# Substitutions in a nanobody against a Micrococcaceae DUF2019 protein

The nanobody covered a largely helical surface of a DUF2019 domain-containing protein from Micrococcaceae, where aromatic, polar and charged side chains mingled beside short loops. All structures and binding effects here were predicted by computation, and none was measured in an experiment.

Target sequence: MTLNTEEIRERYRKLALEWDASKDDPKKANRAFKKHHSFYKEIRNLESGRIAIELLREDPAPVVRLLAATHCLPFDPGPSEKVLTELEGGVGTYAVDAKYTLINFRSGTLNLDW

Starting nanobody: QVQLQESGGGLVQAGGSLRLSCAASGSISSFNYMGWYRQAPGKEREFVAAIFLSGSTIYADSVKGRFTISRDNAKNTVYLQMNSLKPEDTAVYYCAVGIYPGVGLKYWGQGTQVTVSS

Modelled complex:
């Protein structure tokens, strides 16, 4: 039943990259994102899951950093906001998503339980 | 199910104005995020503007000061007032909405063409 930290890291990363690769097909993108989100909810209360996501905030892929930082906001907000602010200030694909996440977090309306 | 219908596109001379509308319908009556993206021929889709349920707004730097986003929550409709249009604004404009306050899930319209002639 229980995946170790490395297995969680690999699957989380793989699902995030599947979402990133699907951006030209909205239906495919939403299916991929729902799979990633379901996996996140499955592992977020495990110590190994939280450790895996914390490490992924330094991943070379921007989509992985975006998602990992977003998911760490509830329990490690300082470093996570730093990652999101860097993504917001960059020229990358996910700058507006990072800004959107920070706005929702800071206003108390970020919902990760859907 | 969410369905989006954009309208208001067309051909306009540089310096002119257009107002885009996007009406959302389906089983969902409230959207945290409503916004606009655009895609010019041969380019990737790019962010234009967004408005949140709180009333907060975000604009791309290239449109700031010229475009104004607004929403009518009772009609589930988002508007983009585009003034001082430039040929560089020529693109298909897509409405996008998000149900949950979070990243990722977006529902997209079919797009409406905006053409700005010099």
């Amino acid at each position: 039943m229980t995946l170790n930290t490395e297995e969680i890291r690999e699957r989380y990363r793989k699902l995030a990259l599947e979402w990133d690769a699907s951006k030209d097909d909205p239906k495919k993108a939403n299916r991929a994102f729902k799979k990633h989100h379901s996996f996140y909810k499955e592992i977020r209360n495990l110590e190994s899951g939280r450790i895996a996501i914390e490490l992924l905030r330094e991943d070379p892929a921007p989509v992985v950093r975006l998602l990992a930082a977003t998911h760490c906001l509830p329990f490690d907000p300082g470093p996570s906001e730093k990652v999101l602010t860097e993504l917001e200030g960059g020229v990358g694909t996910y700058a507006v998503d990072a800004k959107y996440t920070l706005i929702n977090f800071r206003s108390g309306t970020l919902n990760l339980d859907w | 199910q969410v369905q989006l219908q954009e309208s208001g596109g067309g051909l306009v001379q540089a310096g002119g104005s257009l107002r885009l509308s996007c009406a959302a319908s389906g089983s969902i009556s409230s959207f945290n995020y409503m916004g606009w993206y655009r895609q010019a021929p041969g380019k990737e889709r790019e962010f234009v503007a967004a408005i949140f349920l709180s009333g907060s707004t975000i604009y791309a730097d290239s449109v700031k000061g010229r475009f104004t986003i607004s929403r009518d929550n009772a009609k589930n409709t988002v508007y983009l007032q585009m003034n001082s249009l430039k040929p560089e604004d020529t693109a298909v404009y897509y409405c996008a909405v998000g149900i949950y306050p979070g990243v990722g899930l977006k529902y997209w319209g079919q797009g409406t063409q905006v053409t700005v002639s010099s």

Numbering runs sequentially along each chain, without an antibody scheme. At the start, binder CDR3 lay across target N30, F33, K34, D97, N104, L110 and W114, while CDR1 and CDR2 met target Y100. All substitutions were in the binder. Each variant was compared with the best design so far, the parent, and replaced it only by ranking higher.

## 1. L53->S, P101->L, G102->E

In CDR2, L53 had no lasting target contact. In CDR3, P101 rested against target N104 and L110, and G102 grazed target Y100.

Predicted binding was stronger, and this variant became the parent. The pose shifted: S53 brushed target N104 and T109, L101 met target V96, and E102 lay against target Y94 and D97. The backbone at binder positions 101 to 103 now hydrogen-bonded to target D97, which may have outweighed the repulsion between that aspartate and E102. No substitution could be credited individually.

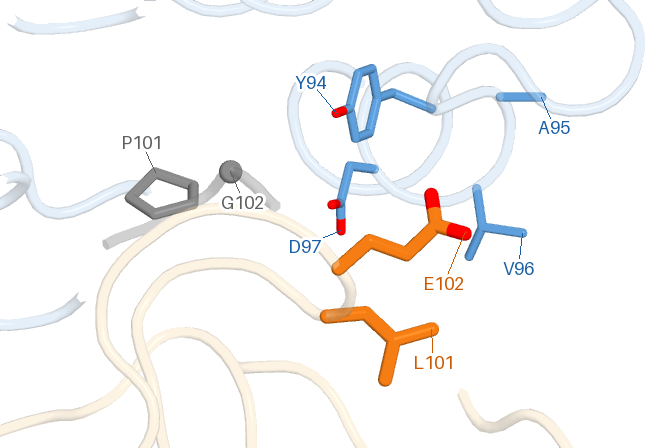
G102->E and P101->L near target Y94, V96 and D97, with the old binder laid onto the new pose, old side chains gray, new ones orange and target residues blue. In every panel, a dashed line is a polar contact in that particular model; the discussion ignores those that don't recur across predictions.

## 2. V103->L

CDR3 residue V103 sat among target W19, F33, V63, L66 and Y94, with its backbone bonded to target D97.

The variant ranked lower. L103 reached target L67 but gave up F33 and L66, and neighboring binder G104 lost its backbone hydrogen bond to target W19. The longer side chain suited the hydrophobic pocket chemically, but seemed to unsettle this parent's loop.

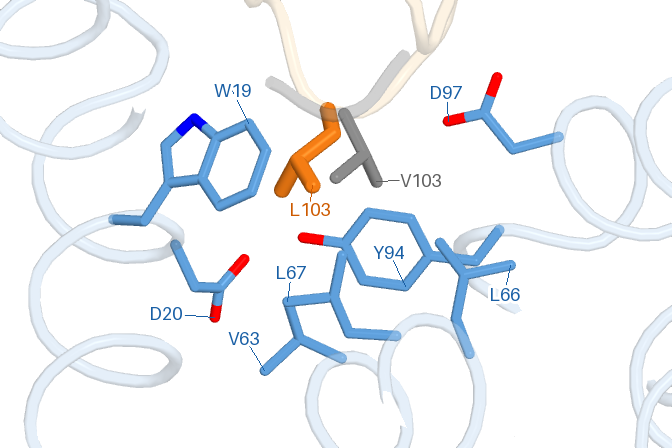
V103->L among target W19, V63, L66, L67 and Y94.

## 3. Y100->R

The binder's Y100, in CDR3, leaned on target F33, T70 and D97.

The modelled interface deteriorated and the nanobody adopted a different pose, in which R100 made only a backbone hydrogen bond to the target's Y100. A flexible, charged side chain probably stood in poorly for an aromatic ring, even with an aspartate nearby.

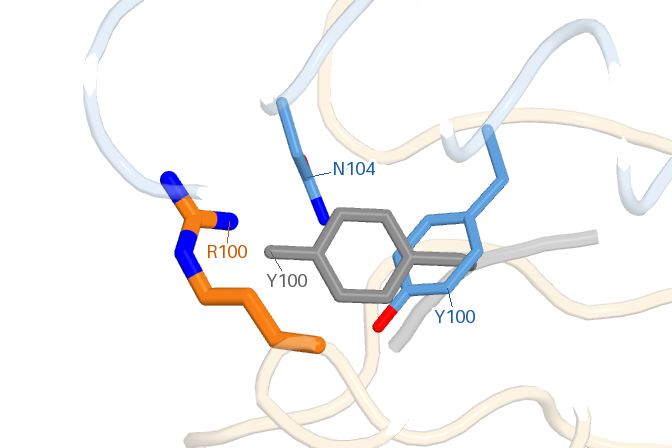
Y100->R near target Y100 and N104, with the old binder laid onto the new pose.

## 4. G104->F

G104 in CDR3 hydrogen-bonded through its backbone to target W19.

The substitution was expected to reduce affinity. F104 touched target W19, F33, L66, L67, T70 and D97, but in a different pose. The loop may have depended on glycine's backbone freedom, which the added hydrophobic contact did not make up for.

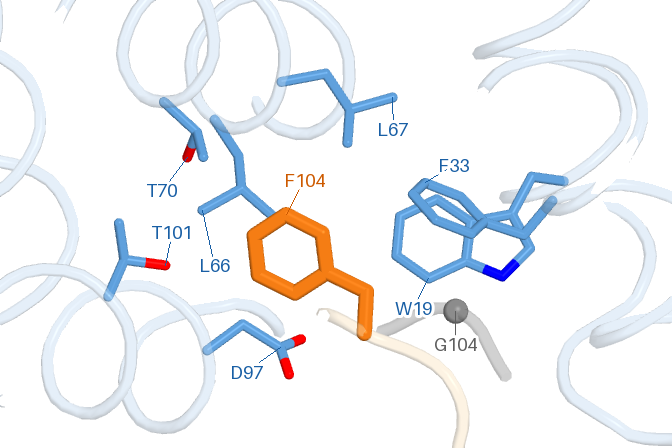
G104->F among target W19, F33, L66, L67 and T70.

## 5. F52->L, E102->G, K106->F

F52 in CDR2 rested on target Y100. In CDR3, E102 adjoined target Y94 and D97, and the backbone of K106 bonded to target N30.

Predicted binding was much weaker, and no reliable pose emerged. Losing the glutamate's contacts was one possible cause, but the three effects could not be separated.

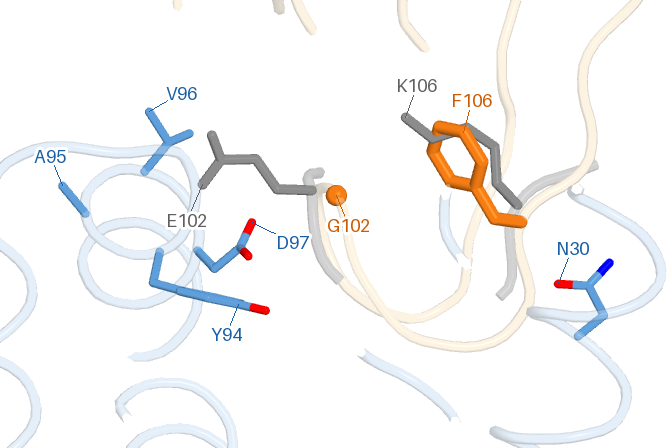
E102->G and K106->F with target N30, Y94 and D97.

## 6. F52->H

Here F52, the CDR2 ring lying against target Y100, was replaced alone.

The ranking was essentially unchanged, so the parent was kept. H52 contacted and hydrogen-bonded to target N104, while binder S56 lost target Y100 and binder Y100 lost target D97. The polar ring apparently gained about as much as it gave up.

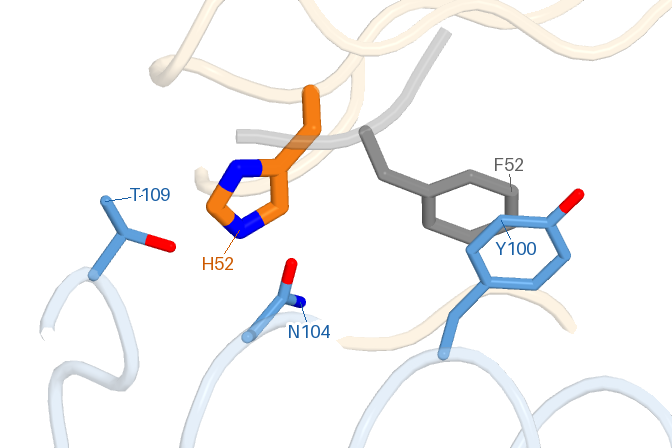
F52->H beside target Y100, N104 and T109.

## 7. E102->G, V103->L, L105->I

Within CDR3, E102 met target Y94 and D97, V103 occupied the pocket by target W19, and L105 spanned target N30, F33, K34 and W114.

This variant ranked far lower and could not be placed on the target with any certainty. It shared E102->G with variant 5, casting suspicion on that change, although V103->L had already been unfavorable in this parent.

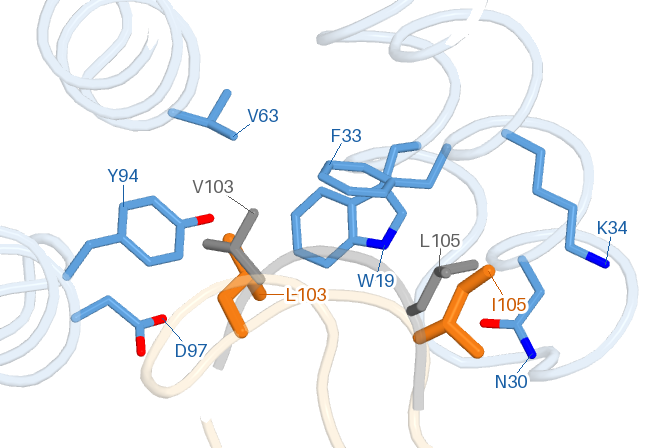
V103->L and L105->I near target W19, F33 and K34, with the variant laid onto the parent's pose.

## 8. S56->R, L101->F, L105->H

S56 in CDR2 touched target Y100. In CDR3, L101 contacted target V96 and bonded to D97, while L105 covered target N30, F33, K34 and W114.

The modelled interface deteriorated severely, leaving no dependable pose. Crowding by the bulkier side chains was conceivable, but there were no contacts from which to judge.

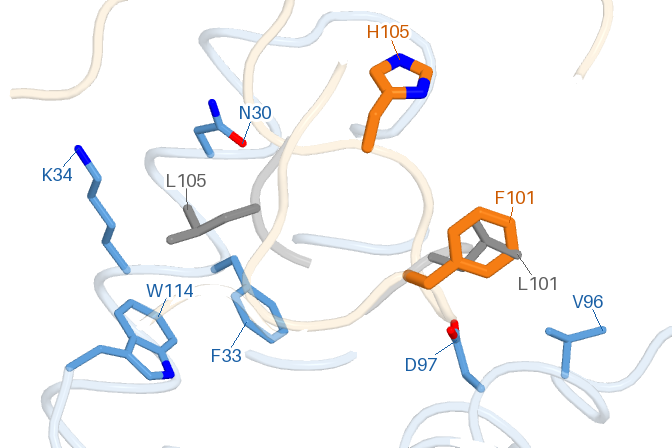
L105->H and L101->F near target F33, V96 and W114, with the variant laid onto the parent's pose.

## 9. S56->R, E102->L, V103->L

S56 bordered target Y100, E102 lay against target Y94 and D97, and V103 filled the neighboring hydrophobic pocket.

Together the substitutions were expected to reduce affinity greatly. R56 only skimmed target Y100 and I103, L102 moved to target V96, and L103 kept only W19 and Y94 of the target pocket. The backbone bonds to target D97 survived, but binder G104 lost its bond to W19. Removing the like-charge pairing evidently could not compensate for the poorer fit.

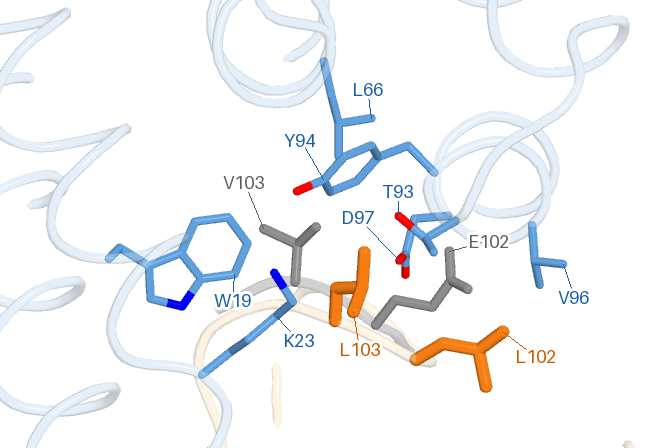
V103->L and E102->L near target W19, Y94, V96 and D97.

## 10. G104->S

A small polar side chain was added at G104, whose backbone bonded to target W19.

Predicted binding became far weaker, with no settled pose. Serine fared worse than phenylalanine had, so bulk alone was an unlikely explanation. The loop more plausibly needed a backbone conformation that favors glycine.

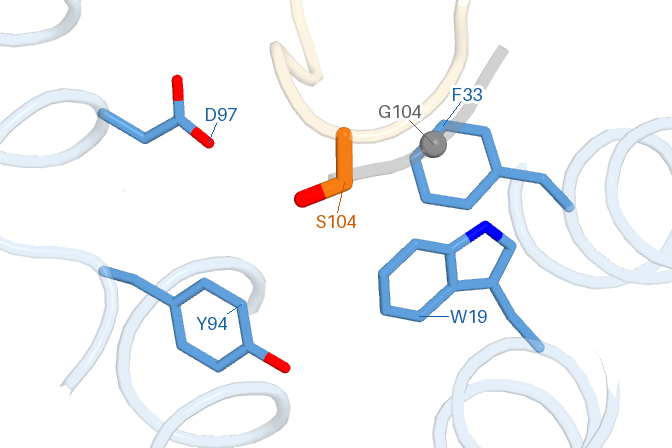
G104->S near target W19, F33, Y94 and D97, with the variant laid onto the parent's pose.

## 11. S56->F, G104->M, Y107->W

S56 contacted target Y100, G104 bonded to target W19, and Y107 in CDR3 lightly touched target N30 and K34.

The variant ranked much lower and lacked a credible pose. Given the single substitutions at G104, losing the glycine may have been enough, leaving the two aromatic changes unjudged.

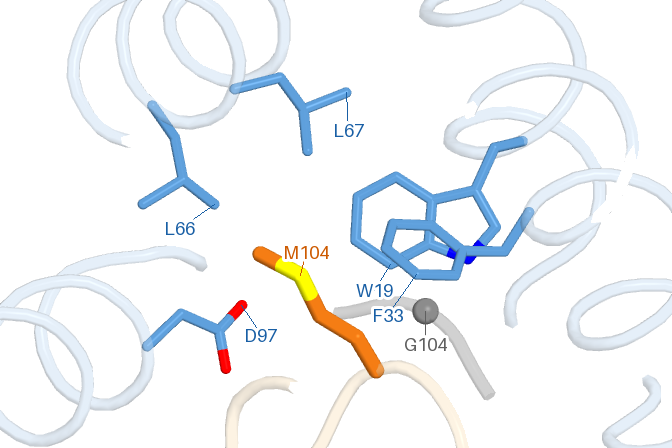
G104->M with target W19, F33, L66 and L67.

## 12. S30->R

S30 in CDR1 made only glancing contact with target N111.

Predicted binding was weaker. R30 reached across to target W114, and although arginine often pairs well with tryptophan, the contacts did not explain the decline.

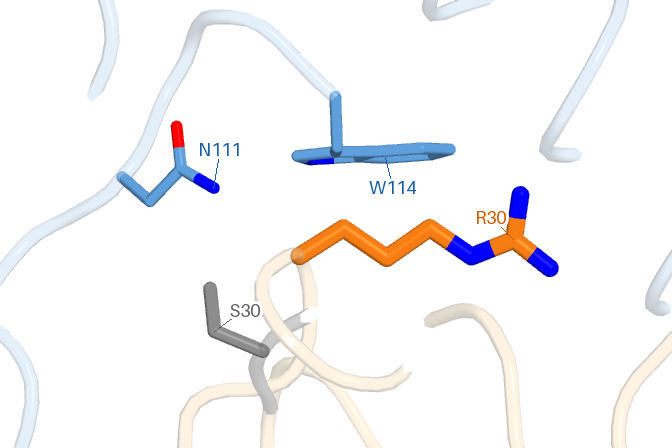
S30->R beside target N111 and W114.

## 13. I99->P

I99, near the start of CDR3, rested against target W114.

The modelled interface improved greatly, and this variant became the parent. P99 kept the same partner, and the gains appeared in CDR1: the backbone of S30 bonded to target N111, F31 met target W114, and N32 settled against target N111. Proline restricts the backbone, and may have held CDR3 in a shape that let CDR1 close in.

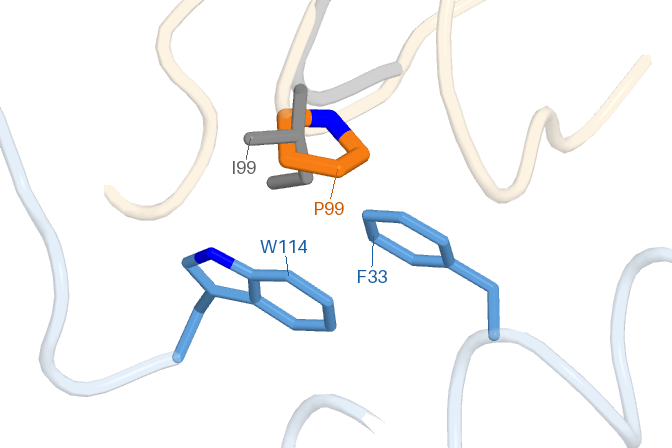
I99->P beside target F33 and W114.

## 14. E102->Y

E102 still contacted target Y94 and D97, with its backbone bonded to the latter.

The substitution was expected to reduce affinity sharply. The pose shifted, and Y102 lay against target Y100 instead. Binder Y100 gained target W114, but binder F31, S54 and L101 lost target W114, N104 and V96, respectively. This isolated change suggested that glutamate helped position the loop despite the nearby negative charge.

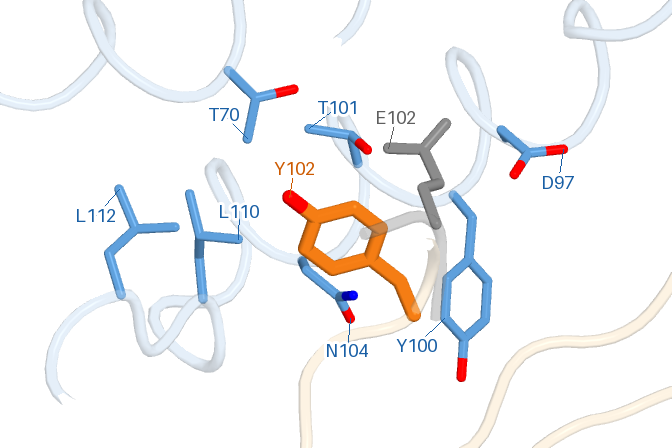
E102->Y near target D97, Y100 and N104, with the old binder laid onto the new pose.

## 15. S30->I, F52->M, Y100->Q

The backbone of S30 bonded to target N111, F52 met target Y100, and the binder's Y100 leaned on target F33 and T70.

The ranking fell steeply, and no trustworthy pose was found. Losing two aromatic rings may have stripped away too much packing surface, though S30->I could also have contributed.

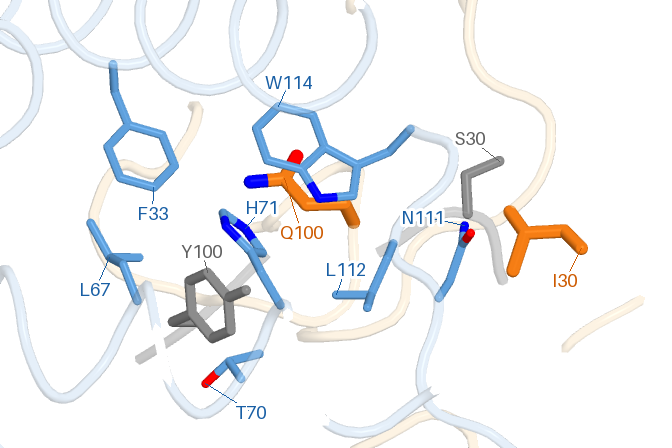
Y100->Q and S30->I near target F33, T70 and N111, with the variant laid onto the parent's pose.

## 16. N32->D, S53->Y, I58->E

N32 in CDR1 hydrogen-bonded to the backbone of target N111. In CDR2, S53 hydrogen-bonded to target N104 and T109, and I58 touched target Y100.

Predicted binding was far weaker. In a shifted pose, E58 formed a salt bridge with target K99 and a hydrogen bond to target Y100, and D32 bonded to target N104. However, Y53 found no stable partner, binder S30 lost its bond to target N111, and binder S54 lost its backbone bond to N104. The salt bridge apparently could not repay the disrupted polar network.

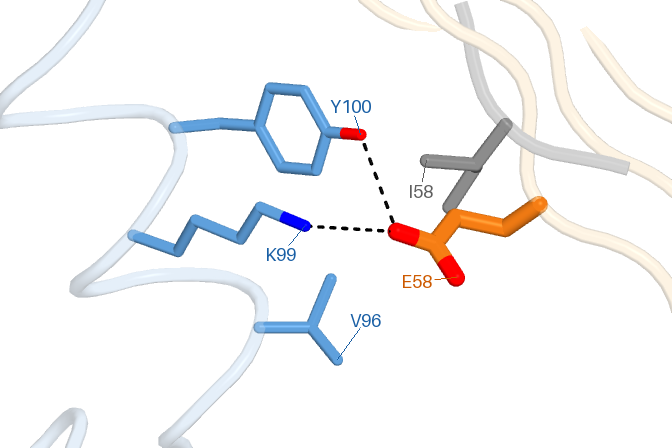
I58->E beside target V96, K99 and Y100.

## 17. S30->F, S53->Q, K106->Q

S30 and K106 bonded through their backbones to target N111 and N30, respectively, while S53 bonded to target N104 and T109.

The modelled interface deteriorated markedly. Q106 kept its bond, but F30 had no persistent contact and Q53 merely grazed target T109. Binder N32 and S54 also lost contacts. The larger side chains at 30 and 53 probably hindered a close approach, though neither was isolated here.

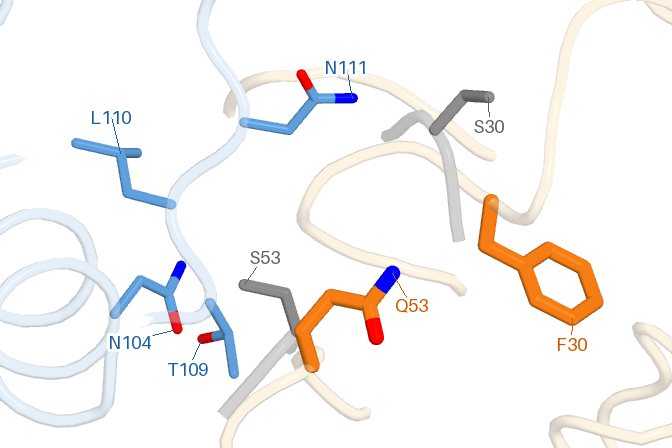
S53->Q and S30->F near target N104, T109 and N111.

## 18. S54->T

S54 in CDR2 nestled against target I103 and N104 and hydrogen-bonded to target N104 and T109.

This conservative substitution ranked far lower. T54 merely rested on target T109, while binder N32 lost target N111 and binder S53 lost its bond to target N104. One added methyl group seemed enough to disturb both loops at this snug polar site.

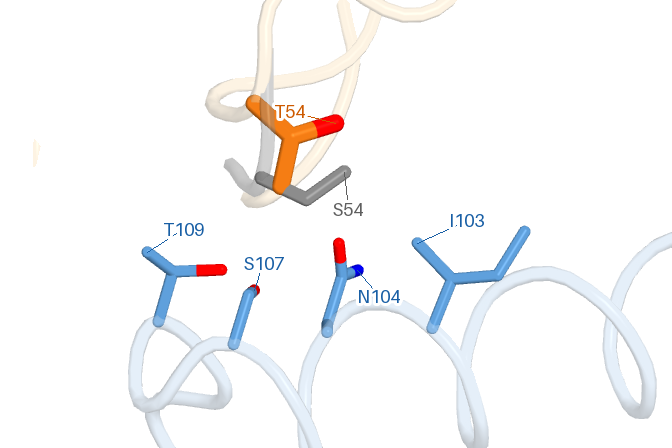
S54->T among target I103, N104, S107 and T109.

## 19. V103->L, L105->G, K106->D

V103 sat among target W19, F33, L66, L67 and Y94. L105 covered target N30, F33, K34 and W114, and the backbone of K106 bonded to target N30.

The combination was expected to enhance affinity and became the parent. L103 contacted target W19, V63, L67 and Y94, and both G105 and D106 made backbone bonds to target N30. Binder P99 gained target W19 and F33, and binder N32 bonded to target N104, while binder Y100 left target F33 and T70 and L101 left target V96. V103->L had been unfavorable in the earlier parent, so P99 or the room freed by G105 may have accommodated it. The individual contributions remained unknown.

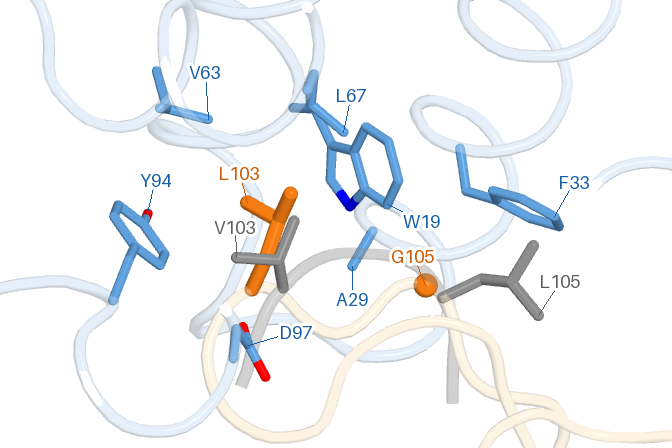
V103->L and L105->G near target W19, F33, V63 and Y94.

## The resulting design

Variant 19 was the best overall and ranked far higher than the start, with a confidently modelled interface. It carried L53->S, I99->P, P101->L, G102->E, V103->L, L105->G and K106->D.

Final nanobody: QVQLQESGGGLVQAGGSLRLSCAASGSISSFNYMGWYRQAPGKEREFVAAIFSSGSTIYADSVKGRFTISRDNAKNTVYLQMNSLKPEDTAVYYCAVGPYLELGGDYWGQGTQVTVSS

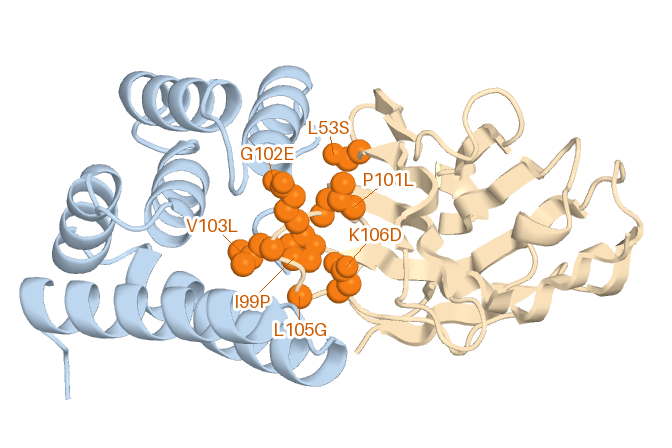
The whole final complex, with the target pale blue, the binder pale orange and side chains that differ from the start as orange spheres.

## What the predictions favored

The predictions favored hydrophobic CDR3 side chains against target W19, F33, V63, L66, L67 and Y94: proline at binder position 99, tyrosine at 100, and valine or leucine at 103, depending on its neighbors. The backbone of binder 101 to 103 held target D97. Glutamate was preferred at 102, where it finally hydrogen-bonded to the backbone of target Y94 through D97, probably capping the start of that helix. Glycine was preferred at 104, while target N30 was held by backbone bonds from 105 and 106.

Around target N104, T109 and N111, the predictions favored small polar binder residues, namely S30, N32, S53 and S54. Binder I28, F31, P99 and Y107 covered target W114, and position 52 accepted phenylalanine or histidine.

The changes to avoid were adding a side chain at binder 104, replacing E102 or the ring at 100, and enlarging the serines at 30, 53 and 54. New hydrophobic contacts or a salt bridge did not improve predicted binding when they came with the loss of this hydrogen-bonded fit.